# Tuning a nanobody against a Natronococcus DUF7344 protein

The target is a DUF7344 domain-containing protein from Natronococcus, possibly just one domain of it.

Target sequence: MSRRDVTESSPRTVWRLLADPHRRYLLERLHPGEPVTLSSLAAEIAARDRGEPVEAVDPPRRRRVEIALAHNHLPRLADWGVVAYDPSTNQVVLTADRETRRLLEASLRWIC

Starting nanobody: QVQLQESGGGLVQAGGSLRLSCAASGRDVVLPTWAWFRQTPGKEREFVAAIEIFTGKTLYADSVKGRLTISRGNAKNTVSLQMNVLKPDDTAVYYCAASVSNSPNEFDYWGQGTQVTVSS

Co-folded model of the target and the binder:
């Protein structure tokens, strides 16, 4: 396998993965075995960015977040083996193992 | 909850072939990693093969390389183990396992096992 493993990486690598608030939200929001659509995640993030309800999110803002998730954040997270994104179903799911989830949860508590 | 059910076990002569299948039923859950293990009486369960569904990447125990092949099944939430050139040493109960994570080292669900017996 050529996929990187977060648990075998330096602490600097973990902090870089968690530096972006949208990636932090994704890792808190997603659960093992339970997929969520890319569109739903983008709307939630866009709403959170401005403290507004999901229904108030304008389409251009949602679309910009959706593009960033699909082309930047999700590929980066998938490269580290912590999520899977299936463009054919537009679904995202957490795939990180127990040890990795514990590490990410501990790291997220320190950042917040 | 999720149940895994193996099928396809049985008796086969040495040098023969057998195809095992495993299907998940119950709650709808995404299972990125599947594996086969085997166990003979009095010994610890032994890893045989694993597959990551999203990447197609596979991993095999050295003792089965080139003879056994794990693959996605034809139906959703199904995997199979094609077993060729079987030896008496392959006699065991074969267990299917699956995980909600991409690690081949942890499994959340296990089947009840299917007996494979290879006669000399």
């Amino acid at each position: 396998m050529s996929r990187r493993d977060v648990t075998e990486s330096s602490p600097r690598t973990v902090w870089r993965l968690l530096a972006d608030p949208h990636r932090r939200y994704l890792l808190e929001r997603l659960h093992p075995g339970e997929p969520v659509t890319l569109s739903s995640l983008a709307a939630e993030i866009a709403a959170r960015d401005r403290g507004e309800p999901v229904e108030a999110v304008d389409p251009p803002r949602r679309r910009r977040v959706e593009i960033a998730l699909a082309h930047n954040h999700l590929p980066r997270l998938a490269d580290w083996g912590v999520v899977a994104y299936d463009p054919s179903t537009n679904q995202v799911v957490l795939t990180a193992d127990r040890e990795t989830r514990r590490l990410l949860e501990a790291s997220l508590r320190w950042i917040c | 909850q999720v149940q895994l059910q193996e099928s396809g076990g049985g008796l086969v002569q040495a040098g023969g072939s057998l195809r095992l299948s495993c299907a998940a039923s119950g709650r709808d859950v995404v299972l990125p990693t599947w594996a086969w293990f085997r166990q003979t009486p009095g010994k610890e369960r032994e890893f045989v093969a694993a597959i990551e569904i999203f990447t197609g990447k596979t991993l095999y125990a050295d003792s089965v390389k080139g003879r056994l092949t794990i693959s996605r099944g034809n139906a959703k939430n199904t995997v199979s183990l094609q077993m060729n050139v079987l030896k008496p040493d392959d006699t065991a109960v074969y267990y299917c396992a699956a995980s909600v994570s991409n690690s081949p080292n942890e499994f959340d669900y296990w089947g009840q096992g299917t007996q494979v017996t290879v006669s000399s």

The site spans the target's P32–P35 loop, strands around A84 and V93, and the stretch from T95 to R98. All structures and effects on binding here come from a computer model, not from experiments.

Numbering is sequential along each chain, with no antibody scheme. Mutations are always in the nanobody, mostly in its binding loops, CDR1 to CDR3. Each step is compared with the parent, the best design so far.

## What comes of P to A at position 32 and E to R at position 52?

Predicted affinity is about the same, so the parent stays. In CDR1, alanine only grazes target T95, which proline packed against. In CDR2, arginine gives up the salt bridge to target R3, suggesting that this charge pair is dispensable.

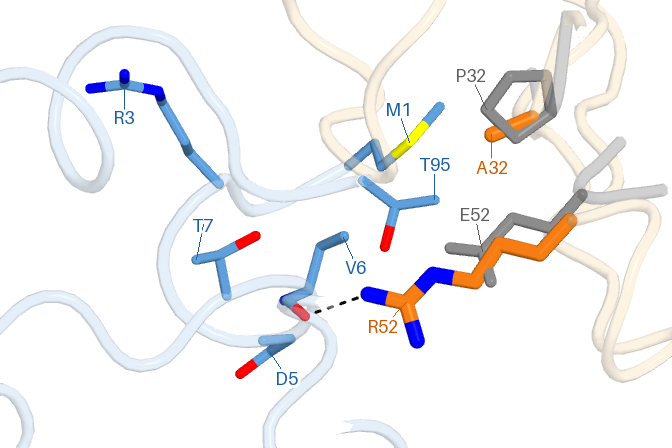
The mutations to A32 and R52 near target T95 and R3, with old side chains gray, new ones orange and target residues blue. Throughout, dashed lines are the polar contacts of just the one model drawn; a bond that most other predictions lack is treated as absent in the text.

## How about V to T at position 29, V to Y at position 30 and E to Y at position 52?

The variant comes out behind in the prediction, with no reliable pose. Both CDR1 valines lay against target G33, and V30 also met target P35 and V93. A polar threonine or bulky tyrosine may fit poorly there, though position 52 could share the blame.

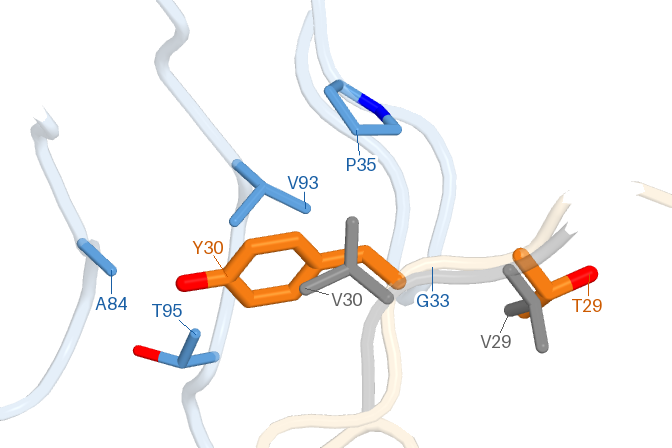
The mutations to Y30 and T29 near target G33, P35 and V93.

## What follows V to M at position 30, S to G at position 99 and P to V at position 104?

This design is predicted to bind more tightly and becomes the parent. M30 keeps valine's backbone hydrogen bond to target G33 and its packing partners, as suits a flexible, nonpolar side chain. In CDR3, position 99 still makes no lasting contact, while V104 gains one with target M1. No mutation can take sole credit.

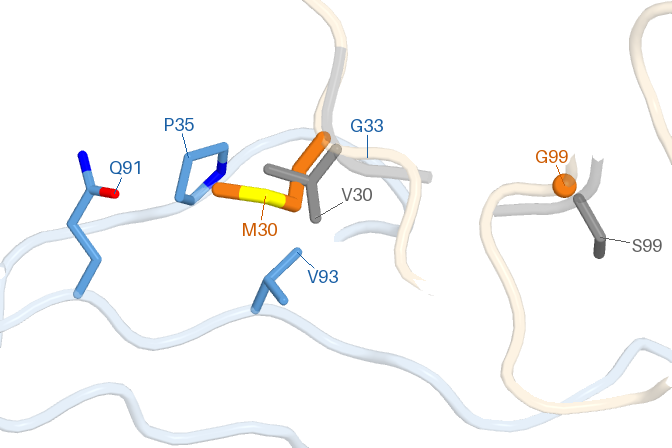
The mutations to M30 and G99, with target G33, P35, Q91 and V93.

## What about V to L at position 29 and S to D at position 103?

Predicted affinity is much lower, and the model cannot place the nanobody with confidence. V29 rested on target G33, and S103 on target D97. Aspartate would bring like charges together, a plausible cause.

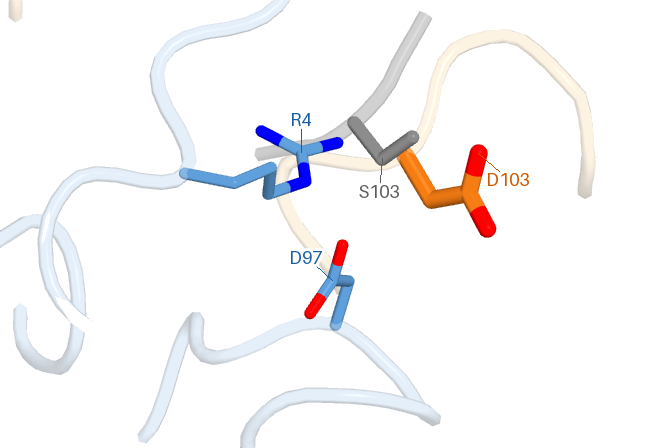
The mutation to D103 near target R4 and D97.

## How do M to Q at position 30, I to L at position 51 and F to N at position 54 fare?

They fall far behind in the prediction, without a trustworthy pose. I51 had no stable contact, but M30 lay on target P35 and V93, and F54 on target A84 and D86. Polar amides probably replace that nonpolar packing poorly.

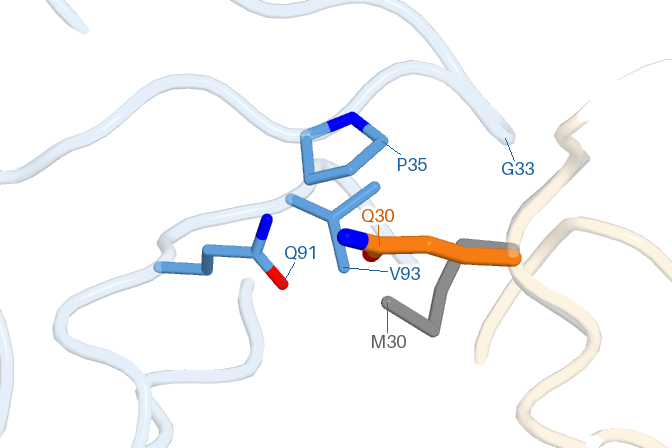
The mutation to Q30, laid onto the parent's pose near target P35 and V93.

## What happens with F to L at position 54, S to A at position 103 and V to A at position 104?

The variant is predicted to bind far more weakly, and its pose is uncertain. All three side chains shrink, which may thin the packing on target A84 and D86, D97, and M1, respectively.

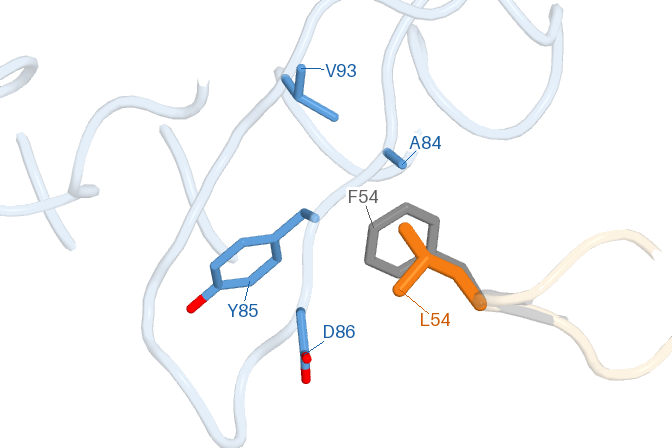
The mutation to L54, laid onto the parent's pose near target A84 and D86.

## And D to G at position 28 with L to T at position 59?

Predicted affinity is far lower, with no dependable pose. D28 only brushed target G33, and L59 target M1, so contacts don't explain the drop. Glycine might loosen CDR1.

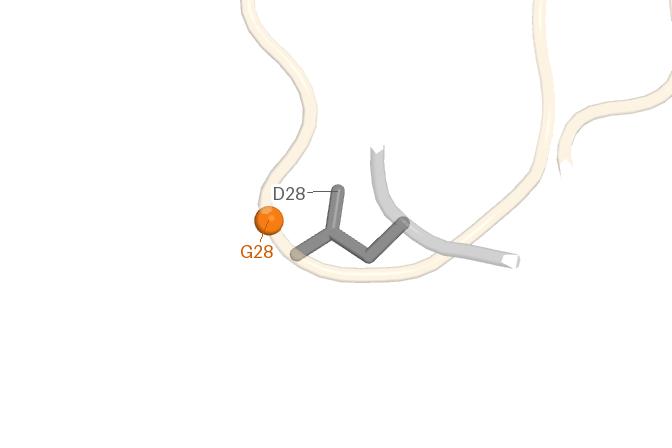
The mutation to G28, with no target residue close enough to draw.

## What comes of E to D at position 52, F to L at position 54 and S to K at position 101?

The design comes out well behind in the prediction and finds no convincing pose. E52 paired with target R3, and S101 sat against target D97. Lysine could complement that acid, but any benefit is hidden. Both variants carrying L54 fare badly, hinting that the aromatic ring matters.

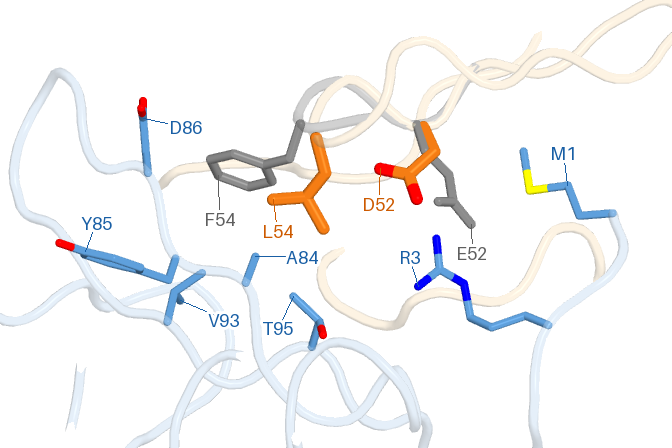
The mutations to L54 and D52, laid onto the parent's pose near target A84 and R3.

## How about M to Y at position 30 and E to R at position 106?

Much weaker binding is predicted, again with an unresolved pose. E106 in CDR3 packed on target D97 and R98 and hydrogen-bonded to the latter's backbone. Arginine may be repelled by target R98, and tyrosine may crowd M30's spot.

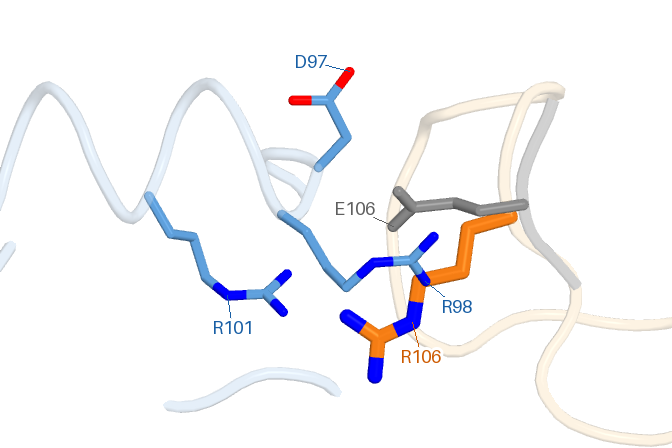
The mutation to R106, laid onto the parent's pose near target D97, R98 and R101.

## What follows T to Y at position 55, L to V at position 59 and S to A at position 103?

Predicted affinity is much lower. Where threonine skimmed target R3, Y55 packs against it and hydrogen-bonds to the backbone of target A78. A103 still meets target D97, but the pose shifts, V59 leaves target M1, and M30 stops packing on target G33. New contacts need not improve a design.

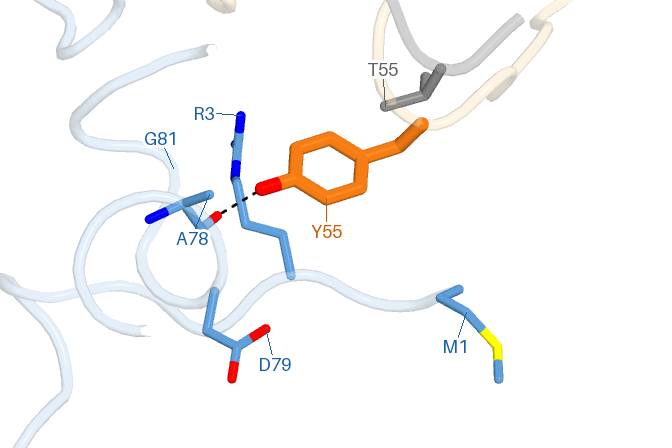
The mutation to Y55 near target R3, A78, D79 and G81.

## What about T to M at position 55 and S to T at position 101?

The pair comes out ahead in the prediction and is carried forward. M55 lightly touches the target's N-terminus and its surface around G81. T101, a methyl group larger than serine, adds target P32 and A96 to its contact with target D97.

The pose shifts here too. M30 trades target G33 for A84 and Y85, nanobody R27 now hydrogen-bonds to that glycine's backbone, and S103 leaves target D97. The gain may reflect this whole rearrangement.

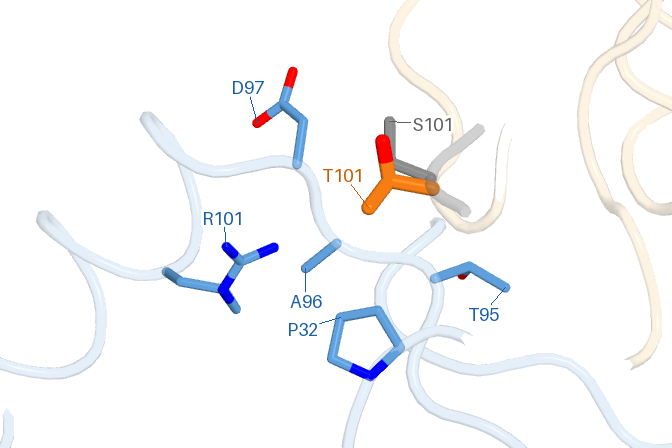
The mutation to T101 near target P32, A96 and D97.

## How do V to I at position 29 and N to S at position 102 fare?

The variant is predicted to bind more weakly. I29 packs on target G33 as valine did. In CDR3, S102 still hydrogen-bonds to the backbone of target T95 but loses asparagine's bond to target G81, probably because serine is too short.

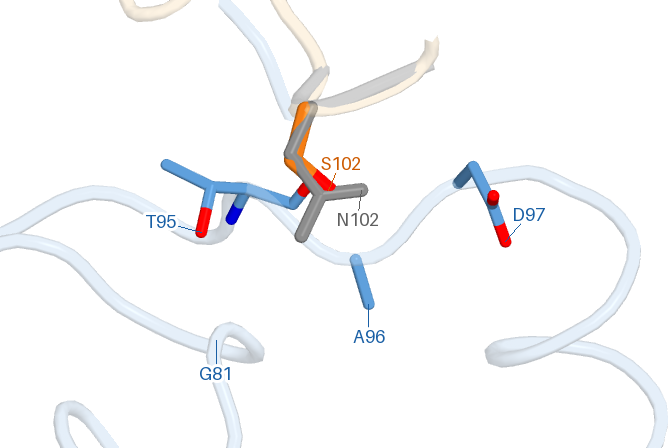
The mutation to S102 near target G81 and T95.

## What happens with D to S at position 28 and E to T at position 106?

They land far behind in the prediction. S28 drops faint contacts with target P35 and Q91, and M30 loses target V92. The likelier cost is the salt bridge from E106 to target R98, which neutral threonine cannot make.

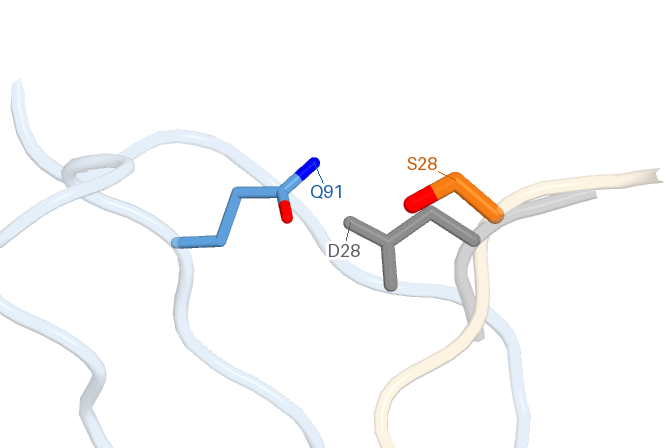
The mutation to S28 near target Q91.

## And E to L at position 52 with V to I at position 100?

Predicted affinity is higher, making this the new parent. Neither residue at position 52 holds a contact in this pose. I100 packs on target P32 and G33 as valine did, while M30 lets go of target Y85. The larger isoleucine may fit more snugly, but the contacts leave the gain unexplained.

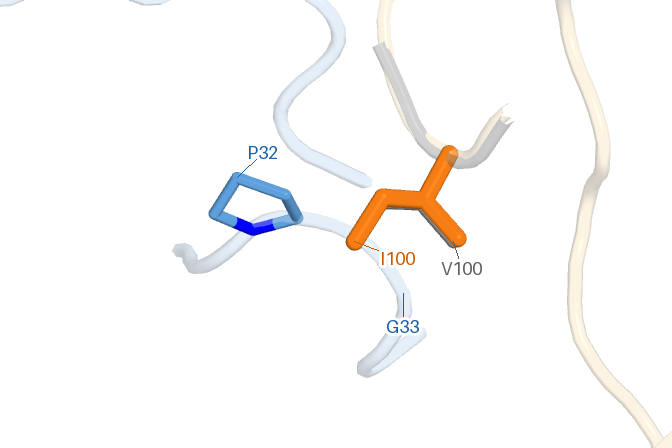
The mutation to I100 beside target P32 and G33.

## What comes of R to T at position 27 and N to H at position 102?

Binding is predicted to be far weaker, and no clear pose emerges. R27 hydrogen-bonded to target G33, and N102 to target G81 and T95. A short threonine and a histidine ring may be unable to reproduce that geometry.

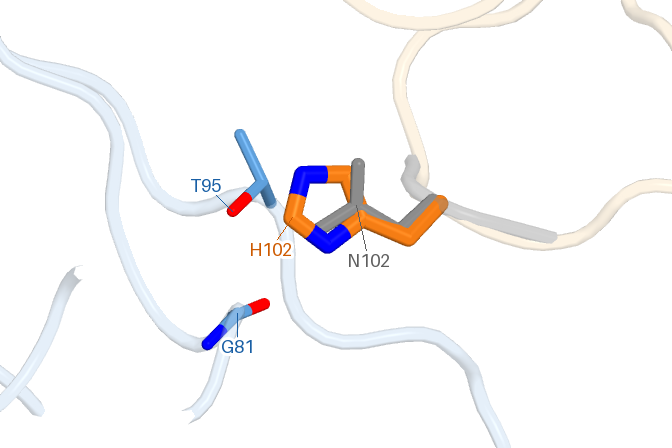
The mutation to H102, laid onto the parent's pose near target G81 and T95.

## How about I to V at position 100 and T to Y at position 101?

This variant comes out behind in the prediction. Both positions keep their partners, and nanobody D28 even gains a hydrogen bond to target Q91. However, framework residue K76 loses a salt bridge to target D86, perhaps as the interface adjusts to tyrosine.

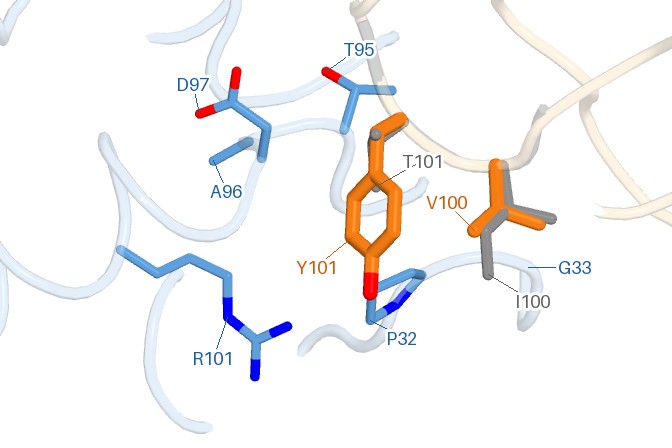
The mutations to Y101 and V100 near target P32, G33, A96 and D97.

## What follows M to Y at position 55 and T to L at position 101?

Predicted affinity is far lower. Y55 keeps methionine's contact with target G81 and adds target R3, but L101 loses target A96. The K76 salt bridge goes, as does a hydrogen bond from N102 to target T95. Bulkier side chains may disturb the fit.

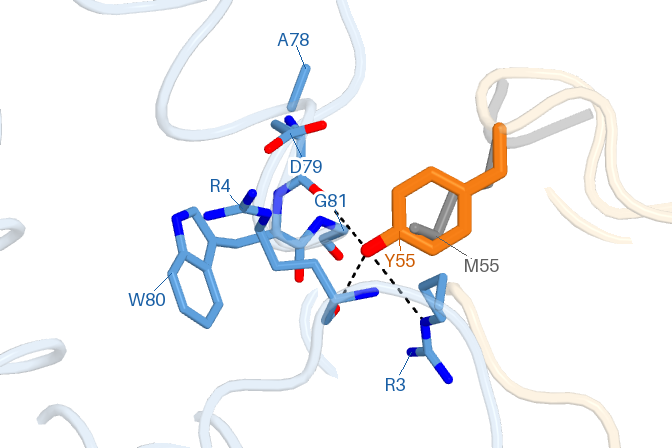
The mutation to Y55 near target R3 and G81.

## What about I to K at position 100 and N to Y at position 102?

The design is predicted to bind much more weakly and lacks a credible pose. Lysine would put charge against target P32 and G33, while tyrosine probably cannot copy asparagine's hydrogen bonds to target G81 and T95.

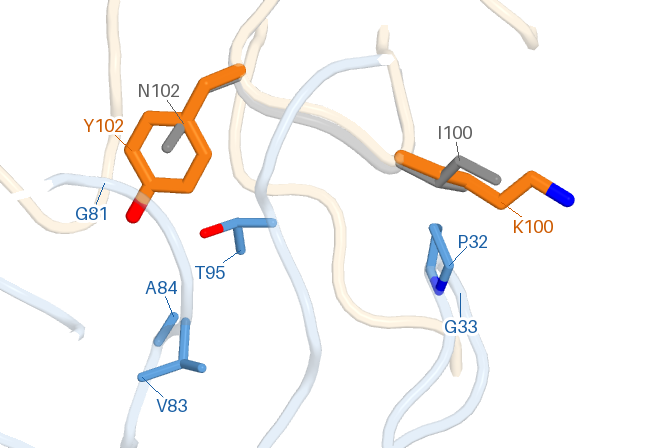
The mutations to Y102 and K100, laid onto the parent's pose near target G81, T95, P32 and G33.

## How do M to P at position 55 and E to D at position 106 fare?

They come out far behind in the prediction. P55 leaves target G81 and merely grazes target S2. D106 keeps the negative charge but loses the salt bridge to target R98, suggesting that length matters too.

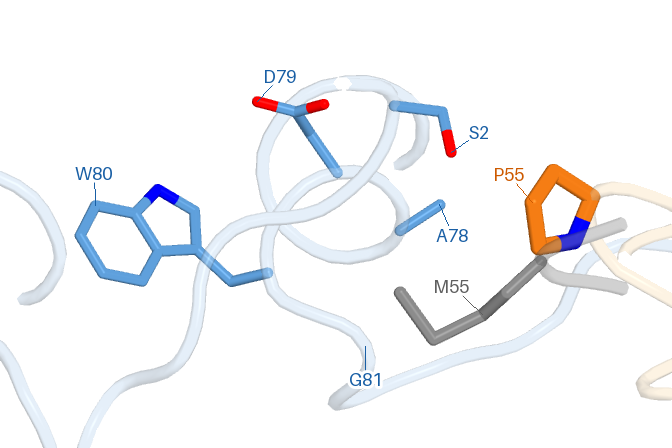
The mutation to P55 near target S2 and G81.

## What this target wants from a binder

The best design comes from the step that introduces L52 and I100, and also carries M30, M55, G99, T101 and V104. Its predicted affinity is far higher than the starting nanobody's, and its interface is modelled with confidence.

Final nanobody: QVQLQESGGGLVQAGGSLRLSCAASGRDVMLPTWAWFRQTPGKEREFVAAILIFMGKTLYADSVKGRLTISRGNAKNTVSLQMNVLKPDDTAVYYCAAGITNSVNEFDYWGQGTQVTVSS

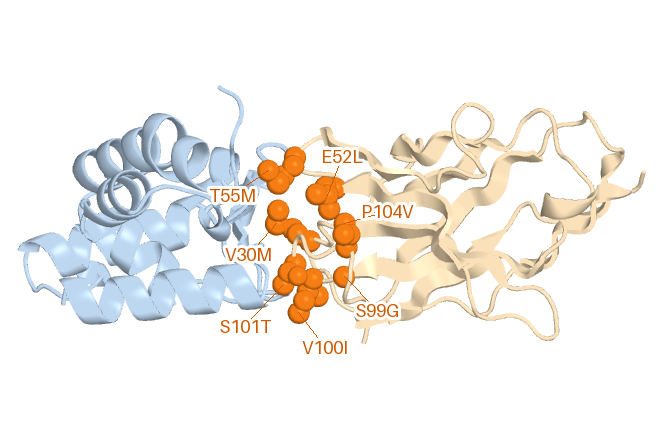
The final complex, with the target pale blue, the nanobody pale orange and mutated side chains as orange spheres.

Because mutations come in groups, individual preferences remain inferences. The predictions favor nonpolar packing: methionine at 30 against target P35, A84 and V93, phenylalanine at 54 on target A84, methionine at 55 by target G81, and isoleucine at 100 on target P32 and G33. Compact threonine suits position 101, beside target A96 and D97.

They also favor keeping the polar anchors: N102 to target G81 and T95, R27 to target G33, E106 to target R98, and K76 to target D86. Position 52 appears not to need a charge.

The changes to avoid, by these predictions, are tyrosine at 30, 55 or 101, losing the ring at 54, adding charge at 100 or 103, replacing N102, and shortening or reversing the charged side chain at 106.